A surface that mixes charged side chains, exposed hydrophobic groups and open loop backbone poses a chemical problem: a binder must cover the greasy parts while replacing the water it strips from the polar ones. Here that surface belongs to a bacterial TrfB transcriptional repressor protein domain-containing protein, and the binder is an antibody Fv. None of these designs has been made or tested; structures and outcomes alike are computed.

Target sequence: MTAEQFRLLRLQDTRIKPLNQWALHEIFVKGRSQRELAEELGINRSAMSQLVRKAWQRYLELPGNDTRLTTVTITIPAKYERALHAWVQDAHRLSNHPDQDKMT

Starting design: VH: EVQLVQSGAEVKKPGESLKISCKGSGYTFIIYFIGWVRQMPGKGLEWMGIILPGYDVIRYSPSFQGQVTISADKSITTAYLQWSSLKASDTAMYYCARLSNPRDPSLRGLWGQGTLVTVSS VL: DIVMTQTPLSSPVTLGQPASISCRSSQSLLDVLGKIDLSWLQQRPGQPPRLLIYEASNRGSGVPDRFSGSGAGTDFTLKISRVEAEDVGVYYCMQDLFFPFTFGGGTKVEIK

In silico complex, binder last:
């Protein structure tokens, strides 16, 4: 996540206290360890994980912010495999659509 | 012993510059937020801003943005509050405070002794 | 900015009697982790502030058990079960959920 993308999360408008907003910046933008930061801030790892998930959910909900790739493992009937691959190819092509919405 | 020690009282004239200090000792300085708090004579407490010294994270309360500079020198474990041009209305007691203590809960809410700044002609 | 409203402004109390200080925030102080980001500070005459209560109800280090904090949402209370001479001073509530952090206006506790 870039520093600009992090700014667009608008965490200052959330119930995440400023100290924890800074910790999330260090994790998502600067790549620091969640474990190390949880110990430094005196919060348990479960609470840190909750913070990370909440911020990541806001990232996924940004308009036009679907440039992050994810990998999932799913089990489907074999007769649908070709249709799934076609859908995945279309999703990749659509994610390259020009003038994606950068709404905040 | 864990403590925040502030620089001594200052008597200044309007228009002069000033830099006051808050030295942290007995703990890992760079991993704790330091905040600056103003208390005007006979008045309550106001947050001015916060800094995380090891990472150059600085935030100012809106009424102090552009009015003061908060900084730190991690090599001597010291935070600073400075004015480029003092006003008589800057006459106040100034405290530094450590905002978090993840490794020693007995030290939560550590405060410096205060620095009295008097600005008069 | 979050407004913190304290009442009363002054609380003269007879030694050994209880005191109760109220703080109201303009918004809920419940954070995403389920913590209430409300602290109580004591400032004795001529001294820096001292942490009494953090997260609405937890006593700070070295704070006597006659001090207790309670409340949730927007309404918070600090109680002193039996006021002692050393309890004279000004008490502040403070929130650190939203920046800028804000204090209440203070409540002066004094012996009558």
């Amino acid at each position: 996540m870039t520093a600009e993308q992090f700014r667009l999360l608008r965490l200052q408008d959330t119930r995440i206290k400023p100290l924890n907003q800074w910790a999330l910046h260090e994790i998502f933008v600067k790549g620091r360890s969640q474990r190390e930061l949880a110990e430094e801030l005196g919060i348990n790892r479960s609470a840190m994980s909750q913070l990370v998930r909440k911020a990541w959910q806001r990232y996924l909900e940004l308009p036009g912010n679907d440039t992050r790739l994810t990998t999932v493992t799913i089990t489907i009937p074999a007769k649908y495999e070709r249709a799934l691959h076609a859908w995945v190819q279309d999703a990749h092509r659509l994610s390259n659509h020009p003038d994606q919405d950068k709404m905040t | 012993e864990v403590q925040l020690v502030q620089s001594g009282a200052e008597v200044k004239k309007p228009g002069e510059s000033l830099k006051i200090s808050c030295k942290g000792s007995g703990y890992t300085f760079i991993i704790y937020f330091i905040g600056w708090v103003r208390q005007m004579p006979g008045k309550g407490l106001e947050w001015m801003g916060i800094i995380l010294p090891g990472y150059d994270v600085i935030r100012y309360s809106p009424s102090f943005q552009g009015q003061v500079t908060i900084s730190a020198d991690k090599s001597i474990t010291t935070a600073y509050l400075q004015w480029s041009s003092l006003k008589a209305s800057d006459t106040a007691m100034y405290y530094c405070a450590r905002l978090s203590n993840p490794r020693d809960p007995s030290l939560r809410g550590l405060w410096g002794q205060g620095t009295l700044v008097t600005v008069s002609s | 900015d979050i407004v913190m409203t304290q009442t009363p402004l002054s609380s003269p109390v007879t030694l050994g009697q209880p005191a109760s200080i109220s703080c109201r925030s303009s918004q809920s102080l419940l954070d995403v982790l389920g913590k209430i980001d409300l602290s109580w500070l004591q400032q004795r005459p001529g001294q820096p502030p001292r942490l009494l209560i953090y997260e609405a109800s937890n006593r700070g280090s070295g704070v006597p058990d006659r001090f207790s904090g309670s409340g949730a949402g927007t309404d918070f209370t600090l109680k002193i079960s039996r006021v002692e001479a050393e309890d004279v001073g000004v008490y502040y509530c403070m929130q650190d959920l939203f920046f800028p952090f804000t204090f209440g206006g203070g409540t002066k506790v004094e012996i009558k």

Numbering runs sequentially along each chain. Binder residues are marked heavy or light, and unmarked residues belong to the target. Each round modifies the baseline, the best design so far.

Round 1 makes heavy P102S/R103E in CDR-H3, where the proline rests on Leu41 and the arginine grazes Glu39 and Glu40. With the starting design as the baseline, the pair raises predicted affinity and is kept. Both new residues hydrogen-bond to the Gly42 backbone, while heavy Tyr55 gains a bond to Glu26 and heavy Asn101 to Lys17. Removing proline may free the loop to meet the target's backbone, though neither change is tested alone.

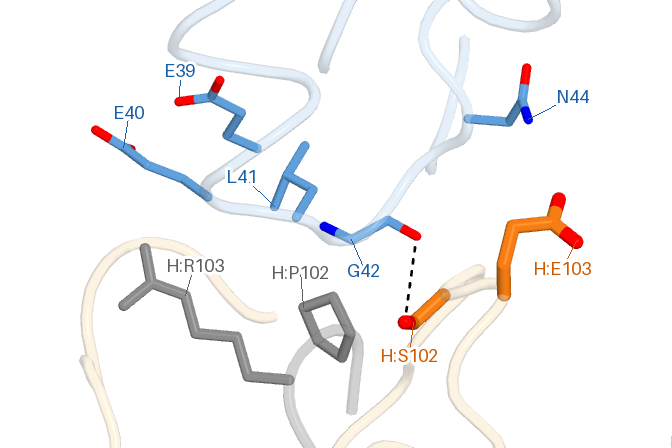
Heavy P102S/R103E near Glu40, Leu41, Gly42 and Asn44, with old side chains gray, new ones orange and target residues blue. These views use one predicted model apiece and draw its polar contacts as dashes; the text follows the consensus of the predictions, so the two can differ.

Round 2 tries light V32I/D96E. The valine pairs backbones with Arg15 and nestles against it, Ile16 and Lys54; the aspartate forms a salt bridge with Lys17. For this variant, predicted affinity falls, and the baseline stands. Isoleucine preserves the valine's contacts, but glutamate loses the salt bridge, suggesting that reach matters as well as charge.

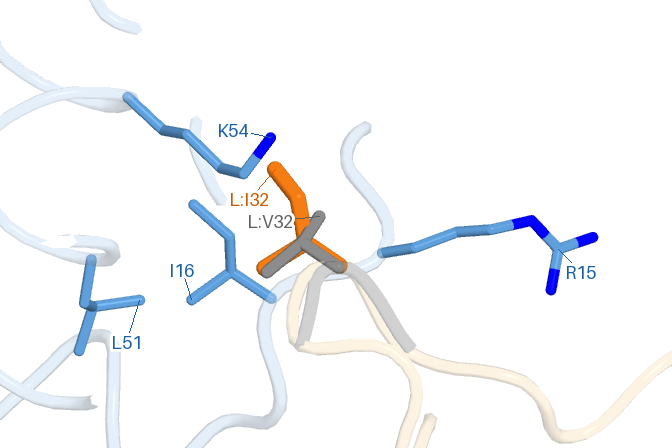
Light V32I beside Arg15, Ile16, Leu51 and Lys54.

Round 3 combines heavy E103K with light V32I/F101Y. The glutamate meets Gly42 and Asn44, the valine Arg15, Ile16 and Lys54, and the phenylalanine Pro18. The combination is predicted to render the binder far less potent at binding and is dropped. No reliable bound arrangement emerges, so contacts cannot explain the loss.

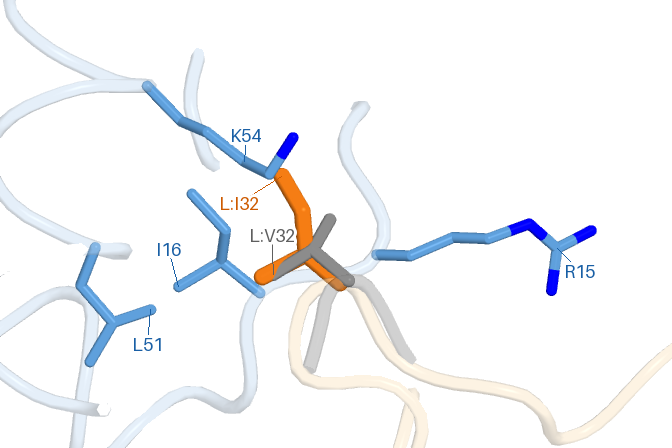
Light V32I with Arg15, Ile16, Leu51 and Lys54 around it.

Round 4 makes heavy I31P/S100T and light F101Y. The isoleucine lies against Glu40 and Leu41, the serine skims Leu19, and the phenylalanine covers Pro18. Against the baseline, these changes greatly raise predicted affinity, and all carry forward. Proline adds contact with Trp22, while threonine and tyrosine keep their predecessors' partners. Heavy Phe33 trades Trp22 for Pro18, heavy Leu52 reaches Leu19, and heavy Tyr55 leaves Glu26. A snugger hydrophobic fit may explain the shared gain.

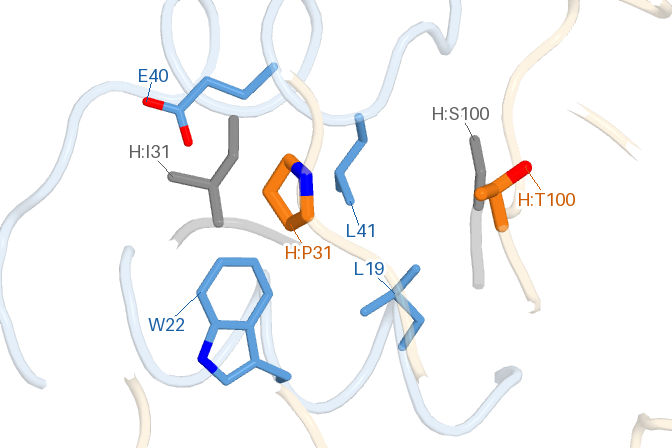
Heavy I31P/S100T near Leu19, Trp22, Glu40 and Leu41.

Round 5 tries light F98V/Y101F, altering rings that touch Arg15 and Pro18 respectively. Modelled affinity falls relative to the baseline, which stays. Phenylalanine still covers Pro18, but valine finds no lasting partner, and light Gln27 loses its hydrogen bond to Arg15. A broad ring probably suits the flat end of arginine better than a short branch does.

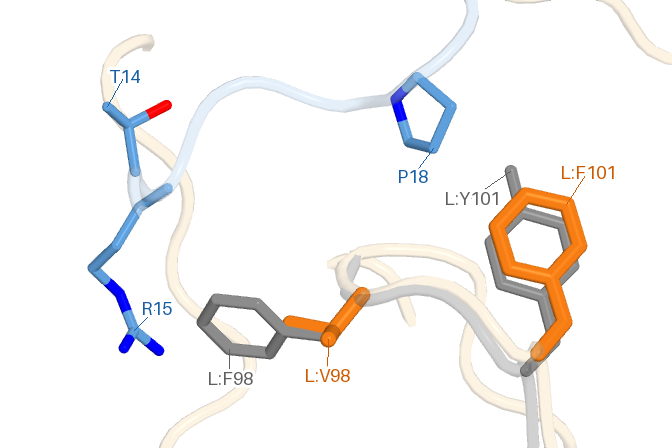
Light F98V/Y101F beside Thr14, Arg15 and Pro18.

Round 6 makes heavy F29K/P31V/E103R. The phenylalanine brushes Glu40, the proline contacts Trp22, Glu40 and Leu41, and the glutamate pairs backbones with Gly42. The set renders the binder more potent in predicted binding and becomes the baseline. Lysine remains peripheral, valine bonds backbone to backbone with Glu40, and arginine adds hydrogen bonds to the Gly42 and Ile43 backbones. Heavy Ser102 also pairs backbones with Leu41. This fuller network plausibly helps, with valine offering an amide hydrogen that proline lacks.

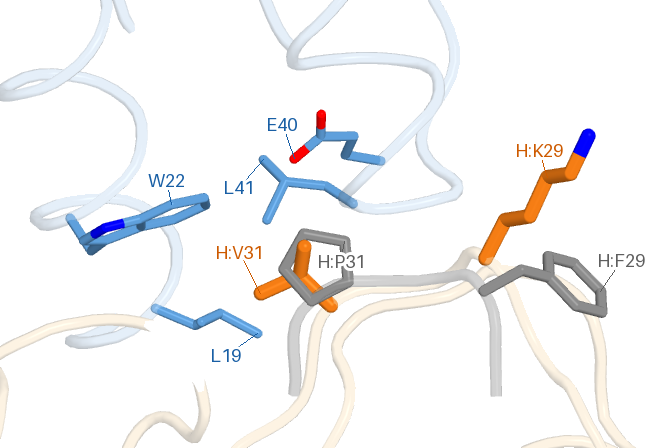
Heavy F29K/P31V near Leu19, Trp22, Glu40 and Leu41.

Round 7 pairs heavy R103T with light L33Y. The arginine runs along Gly42, Ile43 and Asn44, and the leucine sits against Ala47, Gln50 and Leu51. The pair sharply lowers predicted affinity and is discarded. Threonine holds only Gly42, while tyrosine hydrogen-bonds to the Ala47 backbone but gives up Gln50 and Leu51. The new bond seems poor compensation for the contacts lost at both sites.

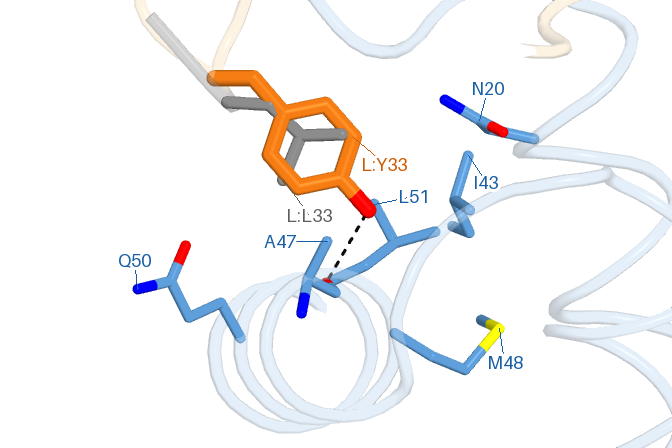
Light L33Y beside Ala47, Met48, Gln50 and Leu51.

Round 8 tries light D31Q/V32D. The aspartate only skirts Arg15 and Lys17, while the valine sits among Arg15, Ile16 and Lys54. For this variant, computed affinity falls, leaving the baseline unchanged. Glutamine reaches Lys17 and the new aspartate forms a salt bridge with Lys54, but light Gln27 loses its bond to Arg15. Stripping water from a carboxylate may cost more than the bridge returns.

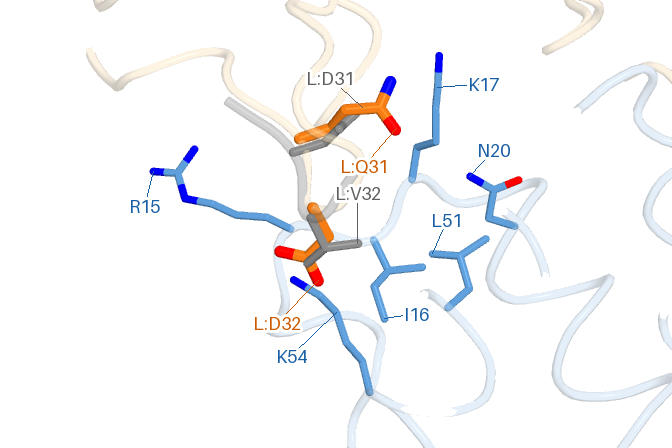
Light D31Q/V32D near Arg15, Ile16, Lys17 and Lys54.

Round 9 makes heavy K29N/L52H, where the lysine grazes Glu40 and the leucine spans Leu19 and Trp22. The changes are predicted to render the binder less potent at binding and are set aside. Asparagine makes no stable contact, and histidine exchanges Leu19 for a hydrogen bond to Glu40. This patch probably prefers a nonpolar partner.

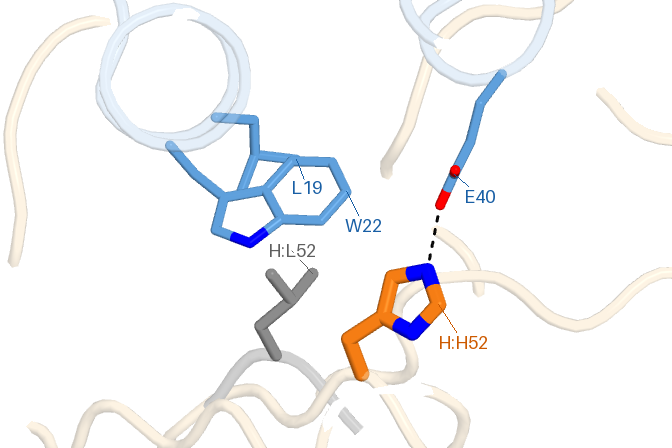
Heavy L52H beside Leu19, Trp22 and Glu40.

Round 10 combines heavy N101W with light D31T/F99V. The asparagine hydrogen-bonds to Lys17 and Asn20 and touches Leu19; the aspartate skims Arg15 and Lys17, and the phenylalanine Pro18. Together they drop predicted affinity far below the baseline and are rejected. The complex cannot be placed with confidence. Tryptophan may crowd a small polar site, but its effect is not isolated.

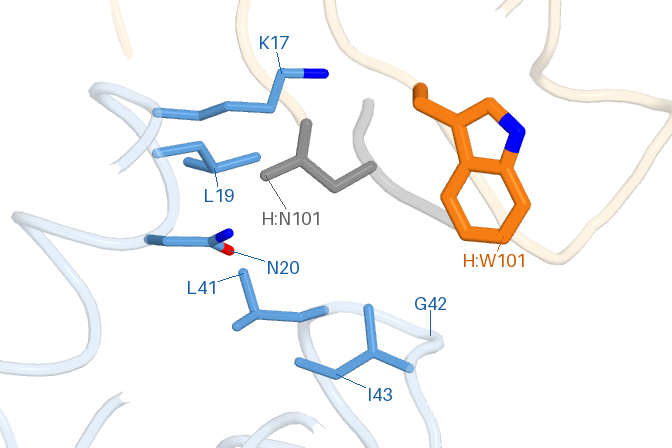
Heavy N101W overlaid on the earlier design's pose, near Lys17, Leu19 and Asn20.

Round 11 makes heavy N101I/S102H and light D37W. The asparagine bonds to Lys17 and Asn20, the serine to the Leu41 backbone, and the aspartate forms a salt bridge with Lys17. Expected affinity falls steeply, so the baseline holds. There is no trustworthy complex to inspect, though removing polar partners of Lys17 is a plausible cause.

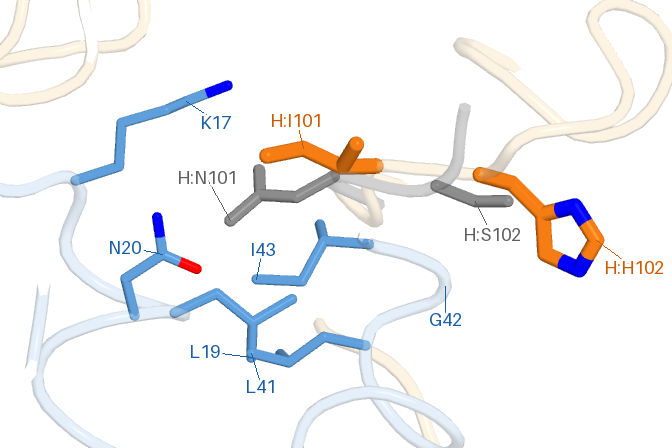
Heavy N101I/S102H overlaid on the earlier design's pose, near Lys17, Asn20, Leu41 and Gly42.

Round 12 tries heavy Y55H with light L30D/V32M. The tyrosine leans on Trp22; the leucine and valine bond to Arg15 through their backbones, and the valine also lies against Arg15, Ile16 and Lys54. The set renders the binder far less potent in modelled binding and is dropped. The bonds to Arg15 survive, but methionine no longer presses against it. Histidine leaves Trp22, as does heavy Val31, which also loses its Glu40 bond. Disturbed packing in both regions likely outweighs new contacts by heavy Phe33 and heavy Pro53.

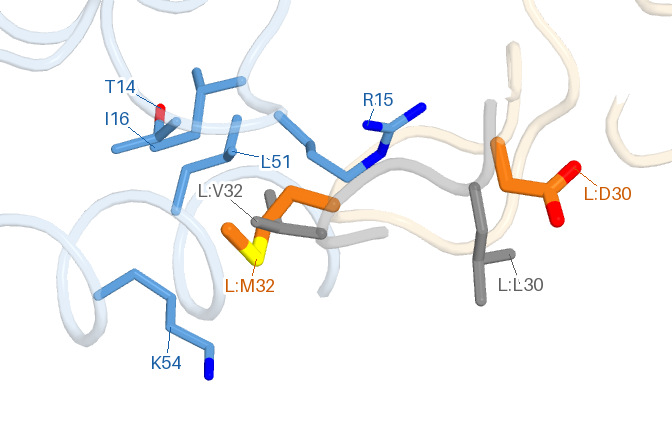
Light L30D/V32M near Arg15, Ile16 and Lys54.

Round 13 pairs heavy R103S with light Y101F. The arginine contacts Gly42, Ile43 and Asn44, and the tyrosine Pro18. The pair keeps predicted affinity about at baseline and is not adopted. Serine retains the Gly42 bonds and phenylalanine the Pro18 contact, so arginine's reach and tyrosine's hydroxyl both look dispensable. That points tentatively to light F98V in round 5 and light L33Y in round 7 as the costlier changes.

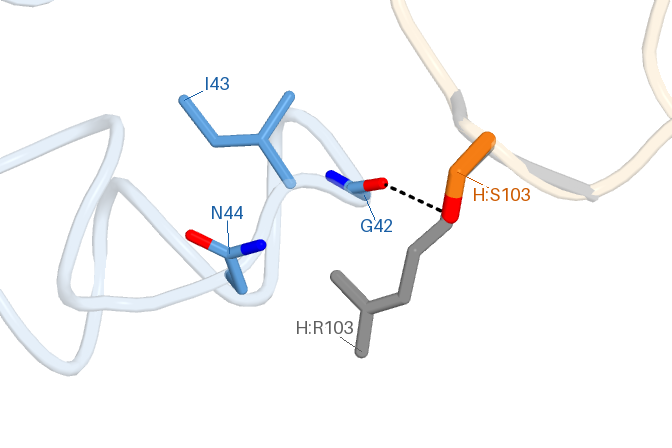
Heavy R103S beside Gly42, Ile43 and Asn44.

Round 14 makes heavy N101G and light L97R. The asparagine engages Lys17, Leu19 and Asn20, and the leucine lies along Arg15 and Lys17. For this variant, predicted affinity falls sharply, and the baseline remains. No dependable binding geometry appears. Glycine cannot make side-chain hydrogen bonds, and arginine brings positive charge toward basic residues; either could contribute.

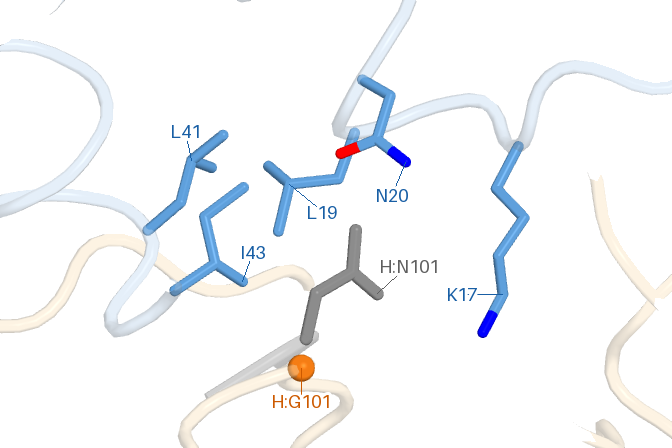
Heavy N101G near Lys17, Leu19 and Asn20.

Round 15 tries heavy V31Y with light D31E. The valine touches Trp22 and pairs backbones with Glu40, while the aspartate brushes Arg15 and Lys17. The changes are predicted to render the binder less potent at binding and are not kept. Yet tyrosine adds hydrogen bonds to Arg32 and Glu40, and glutamate reaches Lys17. The contacts do not explain this result.

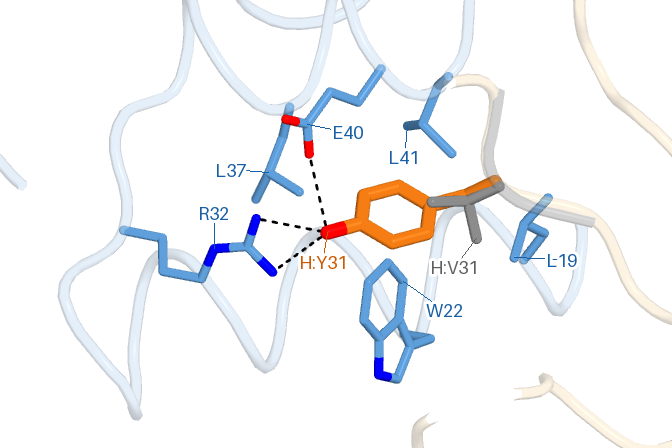
Heavy V31Y beside Trp22, Arg32 and Glu40.

Round 16 combines heavy S102N with light S28Q/L97Q. The serines bond through their backbones to Leu41 and Arg15 respectively, and the leucine flanks Arg15 and Lys17. Against the baseline, the set lowers predicted affinity and is discarded. Light Gln28 keeps the Arg15 bond, but asparagine swaps the Leu41 bond for contact with Gly42, and light Gln97 makes only glancing contact. Both losses may matter.

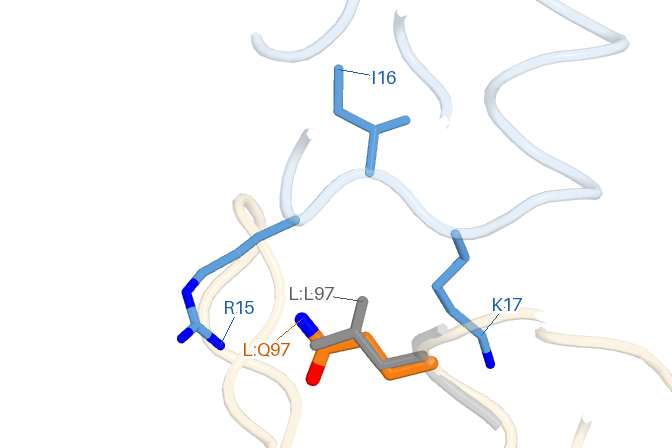
Light L97Q beside Arg15, Ile16 and Lys17.

The best design overall comes from round 6. It differs from the start by heavy F29K/I31V/S100T/P102S and light F101Y, with heavy Arg103 restored. It is predicted to bind far better than the start, with a confidently modelled interface.

Final design: VH: EVQLVQSGAEVKKPGESLKISCKGSGYTKIVYFIGWVRQMPGKGLEWMGIILPGYDVIRYSPSFQGQVTISADKSITTAYLQWSSLKASDTAMYYCARLTNSRDPSLRGLWGQGTLVTVSS VL: DIVMTQTPLSSPVTLGQPASISCRSSQSLLDVLGKIDLSWLQQRPGQPPRLLIYEASNRGSGVPDRFSGSGAGTDFTLKISRVEAEDVGVYYCMQDLFFPYTFGGGTKVEIK

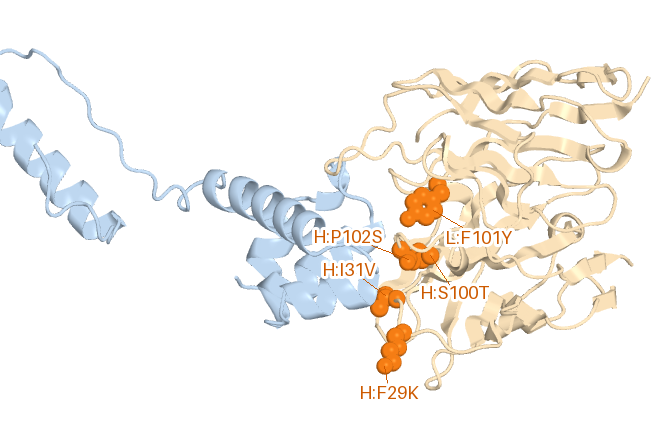
The whole final complex, with the target pale blue, the binder pale orange and side chains that differ from the start as orange spheres.

Around the target's basic loop, the predictions favor short polar partners for Lys17: light Asp37, light Asp96 and heavy Asn101. Arg15 is best served by backbone hydrogen bonds from light positions 28, 30 and 32, with nonpolar cover from light Val32, light Leu97 and light Phe98. On the helices, they favor light Leu33 against Ala47 and Leu51, an aromatic ring at light 101 over Pro18, and heavy Val31, heavy Phe33, heavy Leu52 and heavy Tyr55 across Leu19 and Trp22. From Glu40 to Gly42 they favor backbone pairing with heavy 31, 102 and 103, with serine at heavy 102 and some side-chain freedom at heavy 103.

Because the changes come in groups, each warning is an inference, but the predictions disfavor removing or lengthening the partners of Lys17, putting polar groups in place of hydrophobic contacts, and installing bulky rings at heavy 31 or light 33, even when they add hydrogen bonds.